Target, the HTH-type transcriptional repressor AllR from Alteromonadales (possibly one domain of it): MTNPLKRIQSVERAFSLLEAIAQLGGSARLNQLVEYCELNKTTAHGLLNTLVNLGYAERSETHYTLGARLTTLSEPINFQHQQIRVRFQSI
Starting binder, a 68-residue minibinder: PSEEDREELRELWIRVLRESREEALERLLAGGADPDNDAAIIEAGLEIFRPRARVALEELRERRRRAS

Predicted complex (target, then binder):
Amino acid sequence: MTNPLKRIQSVERAFSLLEAIAQLGGSARLNQLVEYCELNKTTAHGLLNTLVNLGYAERSETHYTLGARLTTLSEPINFQHQQIRVRFQSI
Amino acid sequence: PSEEDREELRELWIRVLRESREEALERLLAGGADPDNDAAIIEAGLEIFRPRARVALEELRERRRRAS
């Protein structure tokens, strides 16, 4: 039986992890995210895996960045889409 | 890109994520129907975030054009 408050908490924590990546300069290590969000490591790692699987985060070596589902939001409307996503993601 | 530009973008992300989180939580509390797994709930909440992020990014680009 799943506690509704725990499911809402999972959504809150997922958003907090994405916010933390942005706050930490667009790229962050697991330990930085754990410390920033005040989550235990197992919880943070599981949520980050979920975010990676959904395309909202991306894992590269030892760092997490914002995923393609977010970077495609920065695509310009008038067809010059190739470079803006890359520039935004590198912040 | 200037440090002010990077800071402004970072603050935009923080604001949009925070506002979207609050609305996502409100909708989940009000909606009644929810899936049994965390991934589905997280995805549902983030679908509120995506259009808000797009609008906010376009507004930031507009402000930067006027400022330059």
């Amino acid at each position: 039986m799943t506690n509704p408050l725990k499911r809402i908490q999972s959504v809150e924590r997922a958003f907090s992890l994405l916010e933390a990546i942005a706050q930490l300069g667009g790229s962050a290590r697991l330990n930085q995210l754990v410390e920033y969000c005040e989550l235990n490591k197992t919880t943070a790692h599981g949520l980050l895996n979920t975010l990676v699987n959904l395309g909202y985060a991306e894992r590269s070596e030892t760092h997490y960045t914002l995923g393609a589902r977010l970077t495609t939001l920065s695509e310009p409307i008038n067809f010059q889409h190739q470079q803006i996503r890359v520039r935004f993601q590198s912040i | 890109p200037s440090e002010e530009d990077r800071e402004e973008l970072r603050e935009l992300w923080i604001r949009v994520l925070r506002e979207s989180r609050e609305e996502a939580l409100e909708r989940l509390l009000a909606g009644g129907a929810d899936p049994d797994n965390d991934a589905a709930i997280i995805e549902a909440g983030l679908e509120i975030f995506r259009p808000r992020a797009r609008v906010a990014l376009e507004e930031l680009r507009e402000r930067r054009r006027r400022a330059s």

Repressors of this family switch genes off by binding DNA. The site is mostly a greasy surface on the target's helices, lined by I8, V11, A14, F15, L18, L54 and L70, with L66 on a neighboring strand and L73 in a loop. Charged residues sit around it: R7, E12, E19 and R69, with Y56 close by.

The binder lays two helices across this surface. In the starting model, helix 1 placed W13, L17, L25 and L28 on the greasy patch, with R18 paired to the target's E19. Helix 2 added I41, I42, L46 and F49, while E43 paired with the target's R69. In the loop between them, D34 paired with the target's R7.

Nothing here was tested in the lab: each effect was called from how a structure prediction model scored the interface, so poses and outcomes alike are computed.

## L17I/R18Y/R21F

This triple mutant changed three helix 1 residues, and it scored below the parent, which was kept. In the parent, L17 packed on the target's F15 and L18, R18 formed a salt bridge with E19, and R21 lay against E12 and F15. The mutant gave no trustworthy pose, so its new contacts are unknown. Losing two positive charges beside acidic E12 and E19 may have hurt, but the three mutations cannot be separated.

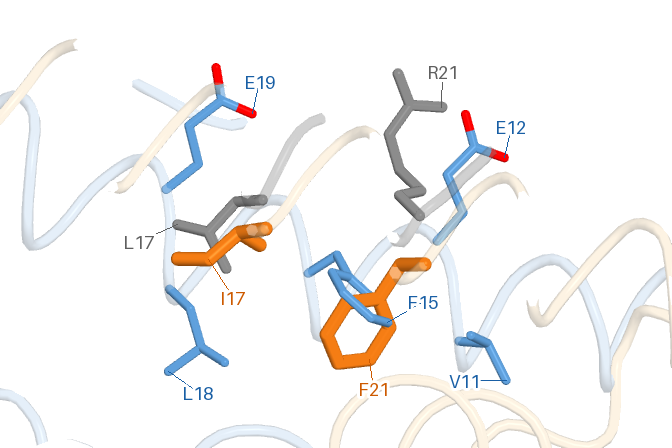
Close-up of L17I and R21F, laid onto the earlier design's pose, with the old side chains gray, the new ones orange and target residues V11, E12, F15, L18 and E19 blue. Each close-up shows one of several predicted models, with close polar atoms joined by dashes; the text counts only contacts that most of the models share.

## I14T/L28Y/A39K

Two mutations in helix 1 and one in helix 2 made a mutant that scored below the parent, so the parent stayed. I14 had packed on the target's E19 and Q23, and L28 on V11; A39 only grazed T50 and L54. The model could not place the mutant reliably. Threonine is smaller and more polar than isoleucine, which may have weakened the packing, though any of the three could be responsible.

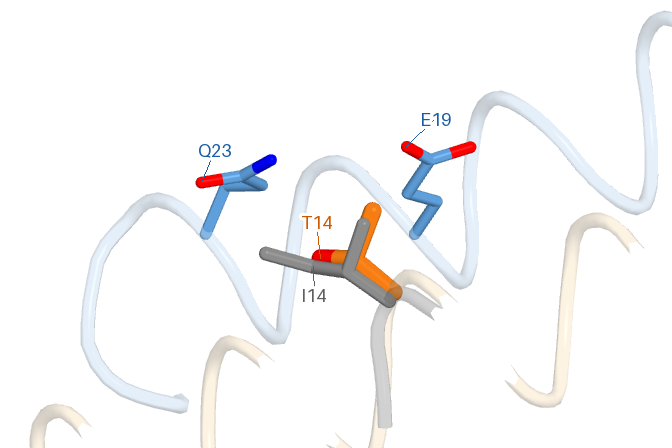
Close-up of I14T, laid onto the earlier design's pose, with target residues E19 and Q23.

## R21D

This single mutation in helix 1 scored below the parent, and was not carried forward. R21 had rested against the target's E12 and F15. With aspartate there, the prediction lost its confident pose. A likely reason is charge: the mutation put a negative side chain near the negative E12, where a positive one had been.

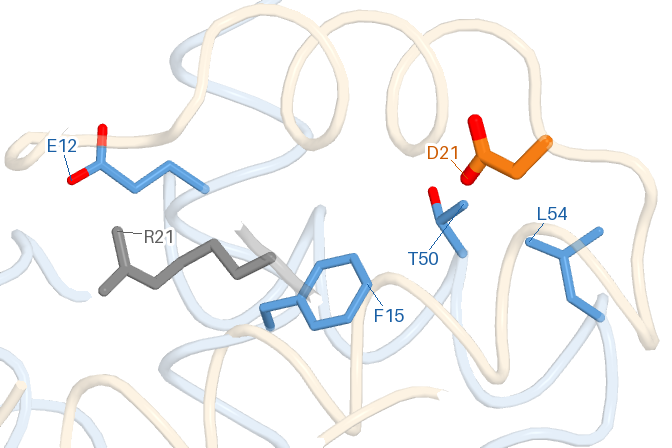
Close-up of R21D, laid onto the earlier design's pose, with target residues E12, F15, T50 and L54.

## R10Q

Near the start of helix 1, R10Q scored level with the parent, which was retained. R10 had packed on the target's A22. Q10 kept that packing, and its side chain added hydrogen bonds to the backbone of A22 and Q23. The new polar contacts perhaps did no more than make up for the shorter, uncharged side chain.

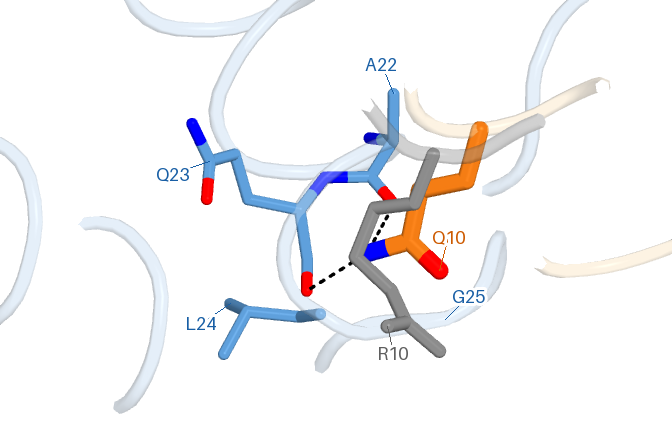
Close-up of R10Q with target residues A22, Q23, L24 and G25.

## I41E/L46F/R54W

All three mutations fell in helix 2, and the mutant scored below the parent, which remained the base. I41 had packed on the target's R7 and V11, and L46 on F15, L18 and Y56, while R54 had only a loose touch on L73. No dependable pose came back. Phenylalanine is bulkier than leucine and may have crowded the spot at 46, but the result belongs to the trio.

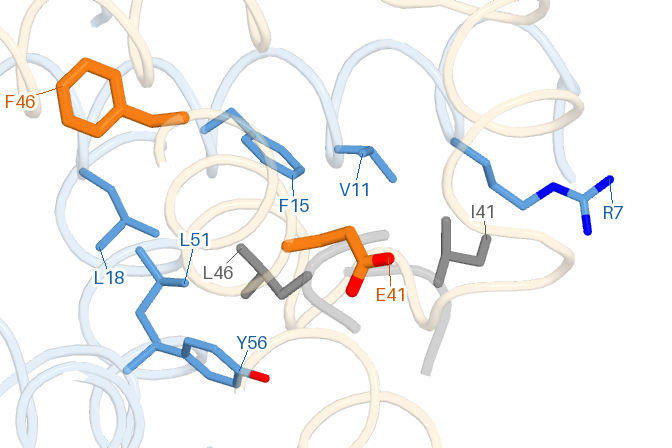
Close-up of I41E and L46F, laid onto the earlier design's pose, with target residues R7, V11, F15, L18, L51 and Y56.

## L46S

Here position 46 was changed alone, and the mutant scored below the parent, so L46 was kept. The leucine had packed on the target's F15, L18 and Y56 from the middle of helix 2. The serine mutant had no confidently predicted pose. Serine is small and polar, and probably could not replace the greasy contact that leucine made with this patch.

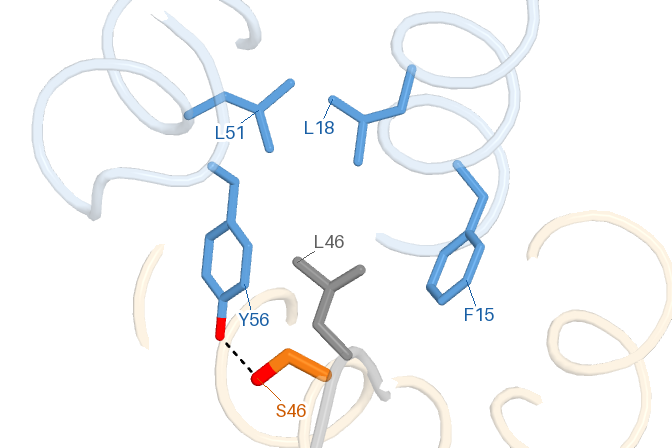
Close-up of L46S with target residues F15, L18, L51 and Y56.

## E43Y

This helix 2 mutant scored level with the parent, and the parent was kept. E43 had packed on the target's L54 and formed a salt bridge with R69. Y43 held the L54 packing but gave up the salt bridge. Elsewhere, L28 now packed on I8 and R50 on R69. The larger aromatic side chain may have offset the lost charge pair.

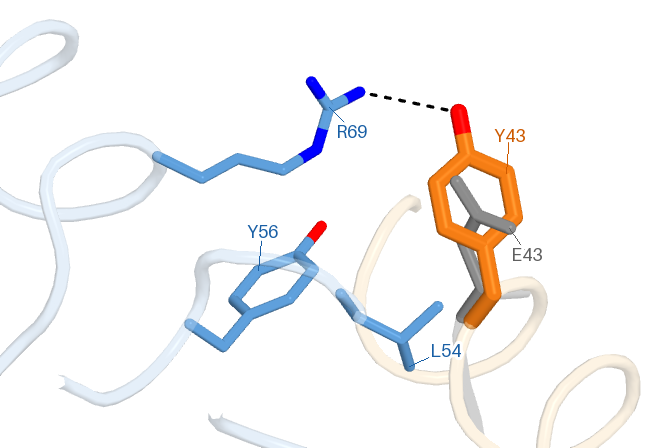
Close-up of E43Y with target residues L54, Y56 and R69.

## L25R

In helix 1, L25R scored above the parent and became the new parent. L25 had packed on the target's I8, V11 and E12. R25 kept I8 and E12, lost V11, and formed a salt bridge with E12. L28 gained packing on I8, while I42 lost its packing on L54. The added charge pair plausibly outweighed the greasy contact given up.

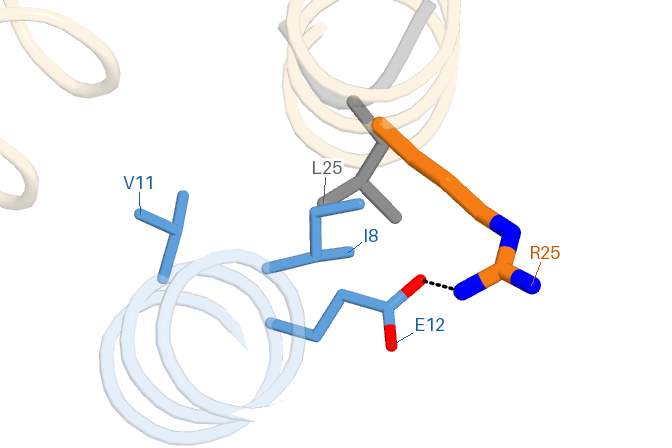
Close-up of L25R with target residues I8, V11 and E12.

## L29I/I41T/F49L

With one mutation in helix 1 and two in helix 2, this mutant scored level with the parent, which stayed in place. I29 packed on the target's I8, as L29 had. T41 kept R7 but lost V11. L49 held L70 and added F15 and Y56. A24 gained packing on F15, but D34 lost its salt bridge with R7. These gains and losses may have roughly cancelled.

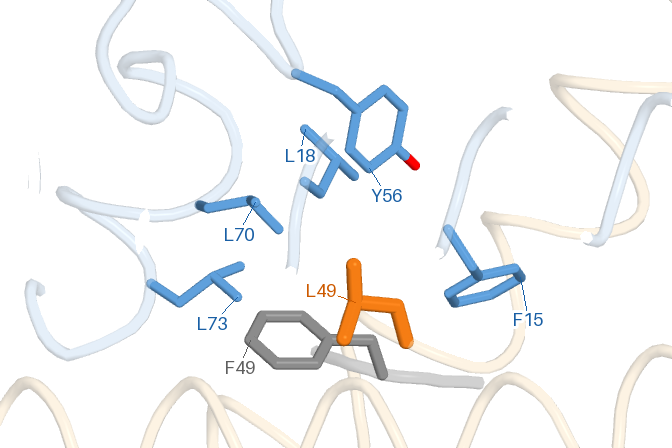
Close-up of F49L with target residues F15, L18, Y56, L70 and L73.

## E58R

Toward the far end of helix 2, E58R scored level with the parent, and the parent was kept. Neither the glutamate nor the arginine held a steady contact with the target. Reversing a charge probably matters little where there is no partner for it to meet.

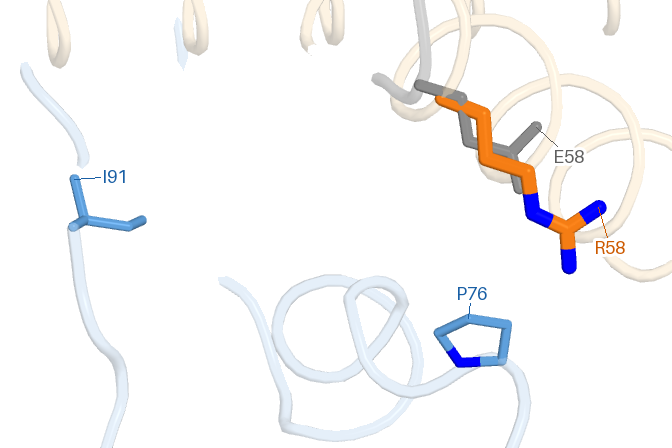
Close-up of E58R with target residues P76 and I91.

## L17M

This mutant isolated a change at position 17 in helix 1. It scored below the parent, and L17 was retained. The leucine had packed on the target's F15, L18 and E19; methionine kept F15 and E19 but not L18. Around it, R10 and I14 lost A22, and R21 lost a salt bridge with E19, while L28 gained a touch on R7. Methionine's longer, unbranched side chain may fill this space less well.

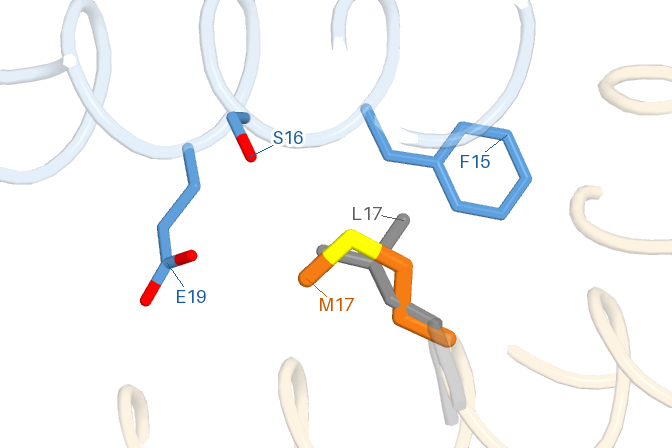
Close-up of L17M, with the old binder laid onto the new pose, and target residues F15, S16 and E19.

## D34K/E47Q/R54E

One loop mutation and two in helix 2 gave a mutant that scored below the parent, which was kept. D34 and E47 had formed salt bridges with the target's R7 and R69. K34 still packed on R7 without the pairing, and Q47 hardly met R69. E54 kept only a light touch on L73, and R50 lost its hydrogen bond to the backbone of R69. The loss of two charge pairs is a reasonable suspect, though the mutations were not tested apart.

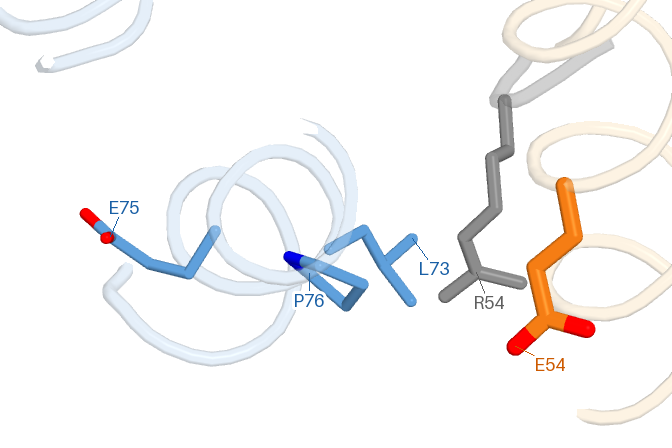
Close-up of R54E with target residues L73, E75 and P76.

## E47R

Tested alone in helix 2, E47R scored level with the parent, so the parent was unchanged. E47 had paired with the target's R69; R47 instead set two positive charges near each other. The salt bridge between R18 and the target's E19 also disappeared. Those losses would suggest a penalty, and the contacts do not explain why none was predicted.

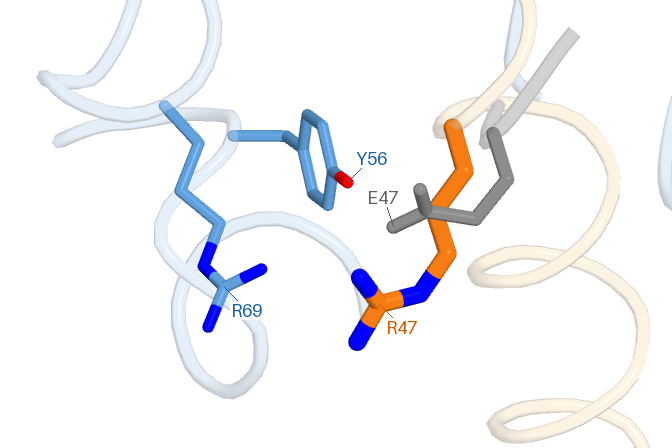
Close-up of E47R with target residues Y56 and R69.

## R25H/R50K/R61N

This mutant, with one mutation in helix 1 and two in helix 2, scored below the parent, which was kept. H25 still packed on the target's I8 and E12, but a hydrogen bond to E12 replaced the salt bridge. K50 bonded to Y56 and packed on L73, yet lost the hydrogen bond to the backbone of R69. Position 61 had no steady contact either way. D34 and E47 also lost their salt bridges with R7 and R69. Weaker charge pairing may account for the drop, but no single mutation can be blamed.

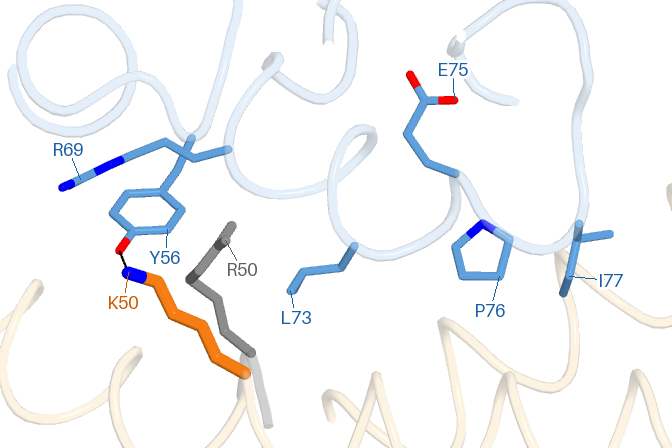
Close-up of R50K with target residues Y56, R69, L73, E75, P76 and I77.

## A24K

This helix 1 mutant scored far below the parent, and A24 was kept. The alanine had lain close to the target's V11 and F15, with only slight contact. Once lysine took its place, the model found no pose it could trust. A long, charged side chain probably suits neither the limited room nor the greasy neighbors.

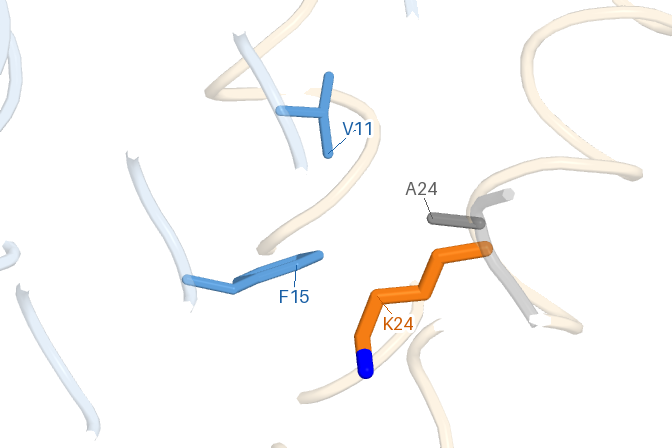
Close-up of A24K with target residues V11 and F15.

## I42F

In helix 2, I42F scored below the parent, and the isoleucine stayed. I42 had packed on the target's S10, V11 and A14. The phenylalanine mutant lacked a confident pose. Both side chains are greasy, so size is the likelier problem: the aromatic ring may be too large for this spot.

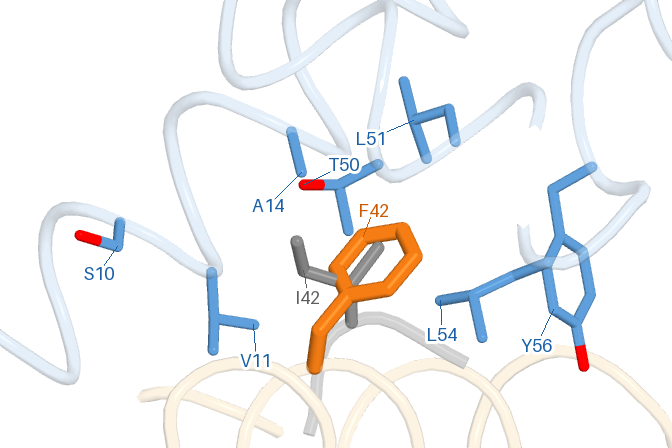
Close-up of I42F with target residues S10, V11, A14, T50, L51, L54 and Y56.

## R25I/D38P/I41Q

This mutant combined one mutation in helix 1 with two in helix 2. It scored far above the parent and replaced it. I25 gave up the salt bridge with the target's E12 but packed on I8, V11 and E12. P38 barely met S10, and Q41 kept R7 while losing V11. A24 gained F15 and E43 gained Y56; R10, S20 and D34 each lost a packing contact. Greasy packing at 25 may have helped, but the contacts do not account for so large a gain, and the credit cannot be divided.

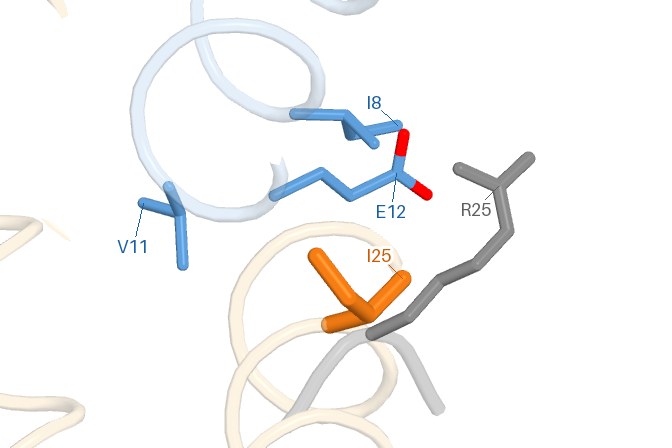
Close-up of R25I with target residues I8, V11 and E12.

## R50E

This single helix 2 mutation scored far below the parent, which was kept. R50 had packed on the target's L73 and hydrogen-bonded to the backbone of R69, despite the like charge of that residue. E50 formed a salt bridge with R69 and a hydrogen bond to Y56, but lost L73. E43 lost its own salt bridge with R69 and its packing on Y56. The new charge pair apparently did not make up for those losses.

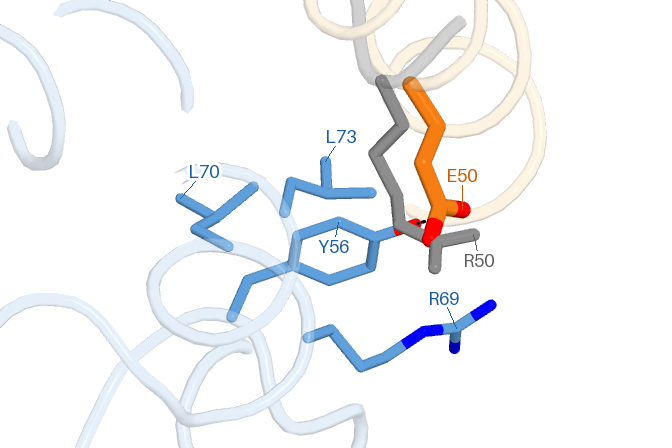
Close-up of R50E with target residues Y56, R69, L70 and L73.

## What this target wants

The best design overall was the R25I/D38P/I41Q mutant, which scored far above the start and differs from it by L25I/D38P/I41Q.

Final binder: PSEEDREELRELWIRVLRESREEAIERLLAGGADPDNPAAQIEAGLEIFRPRARVALEELRERRRRAS

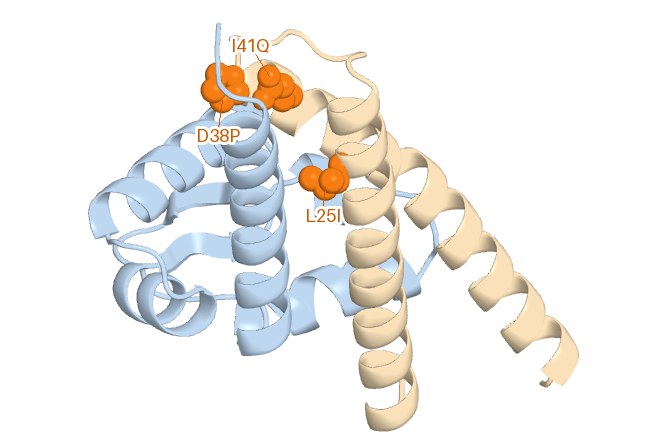
The whole final complex, with the target pale blue, the binder pale orange and the side chains that differ from the start shown as orange spheres.

The predictions favor a greasy core with well-fitted side chains. On helix 1, L17 meets the target's F15 and L18, and even methionine scored lower. A24 sits near F15 and should stay small; lysine there was among the worst changes. On helix 2, I42 covers V11 and A14, where phenylalanine did worse, and L46 covers F15, L18 and Y56, where serine did worse. W13 packs on A22, L66 and L70 in the final model, but was never varied.

Position 25 is more open. Arginine, paired with E12, scored above leucine, and isoleucine appeared in the far better triple mutant, so the salt bridge is not essential. Position 41 accepts polar side chains in some settings: glutamine was part of that same mutant and threonine part of a level one, though glutamate came in a mutant that scored lower.

Charge needs care. The predictions favor keeping R21 near the acidic E12, and aspartate there should be avoided. R50 should also stay: glutamate scored far lower despite pairing with R69, and lysine was part of a mutant that scored lower. E43 and E47 both pair with R69 in the final model, yet each could be replaced singly without a predicted loss, by tyrosine and arginine respectively. R10 and E58 also tolerated the one change tried at each, which makes them reasonable places to adjust other properties of the binder.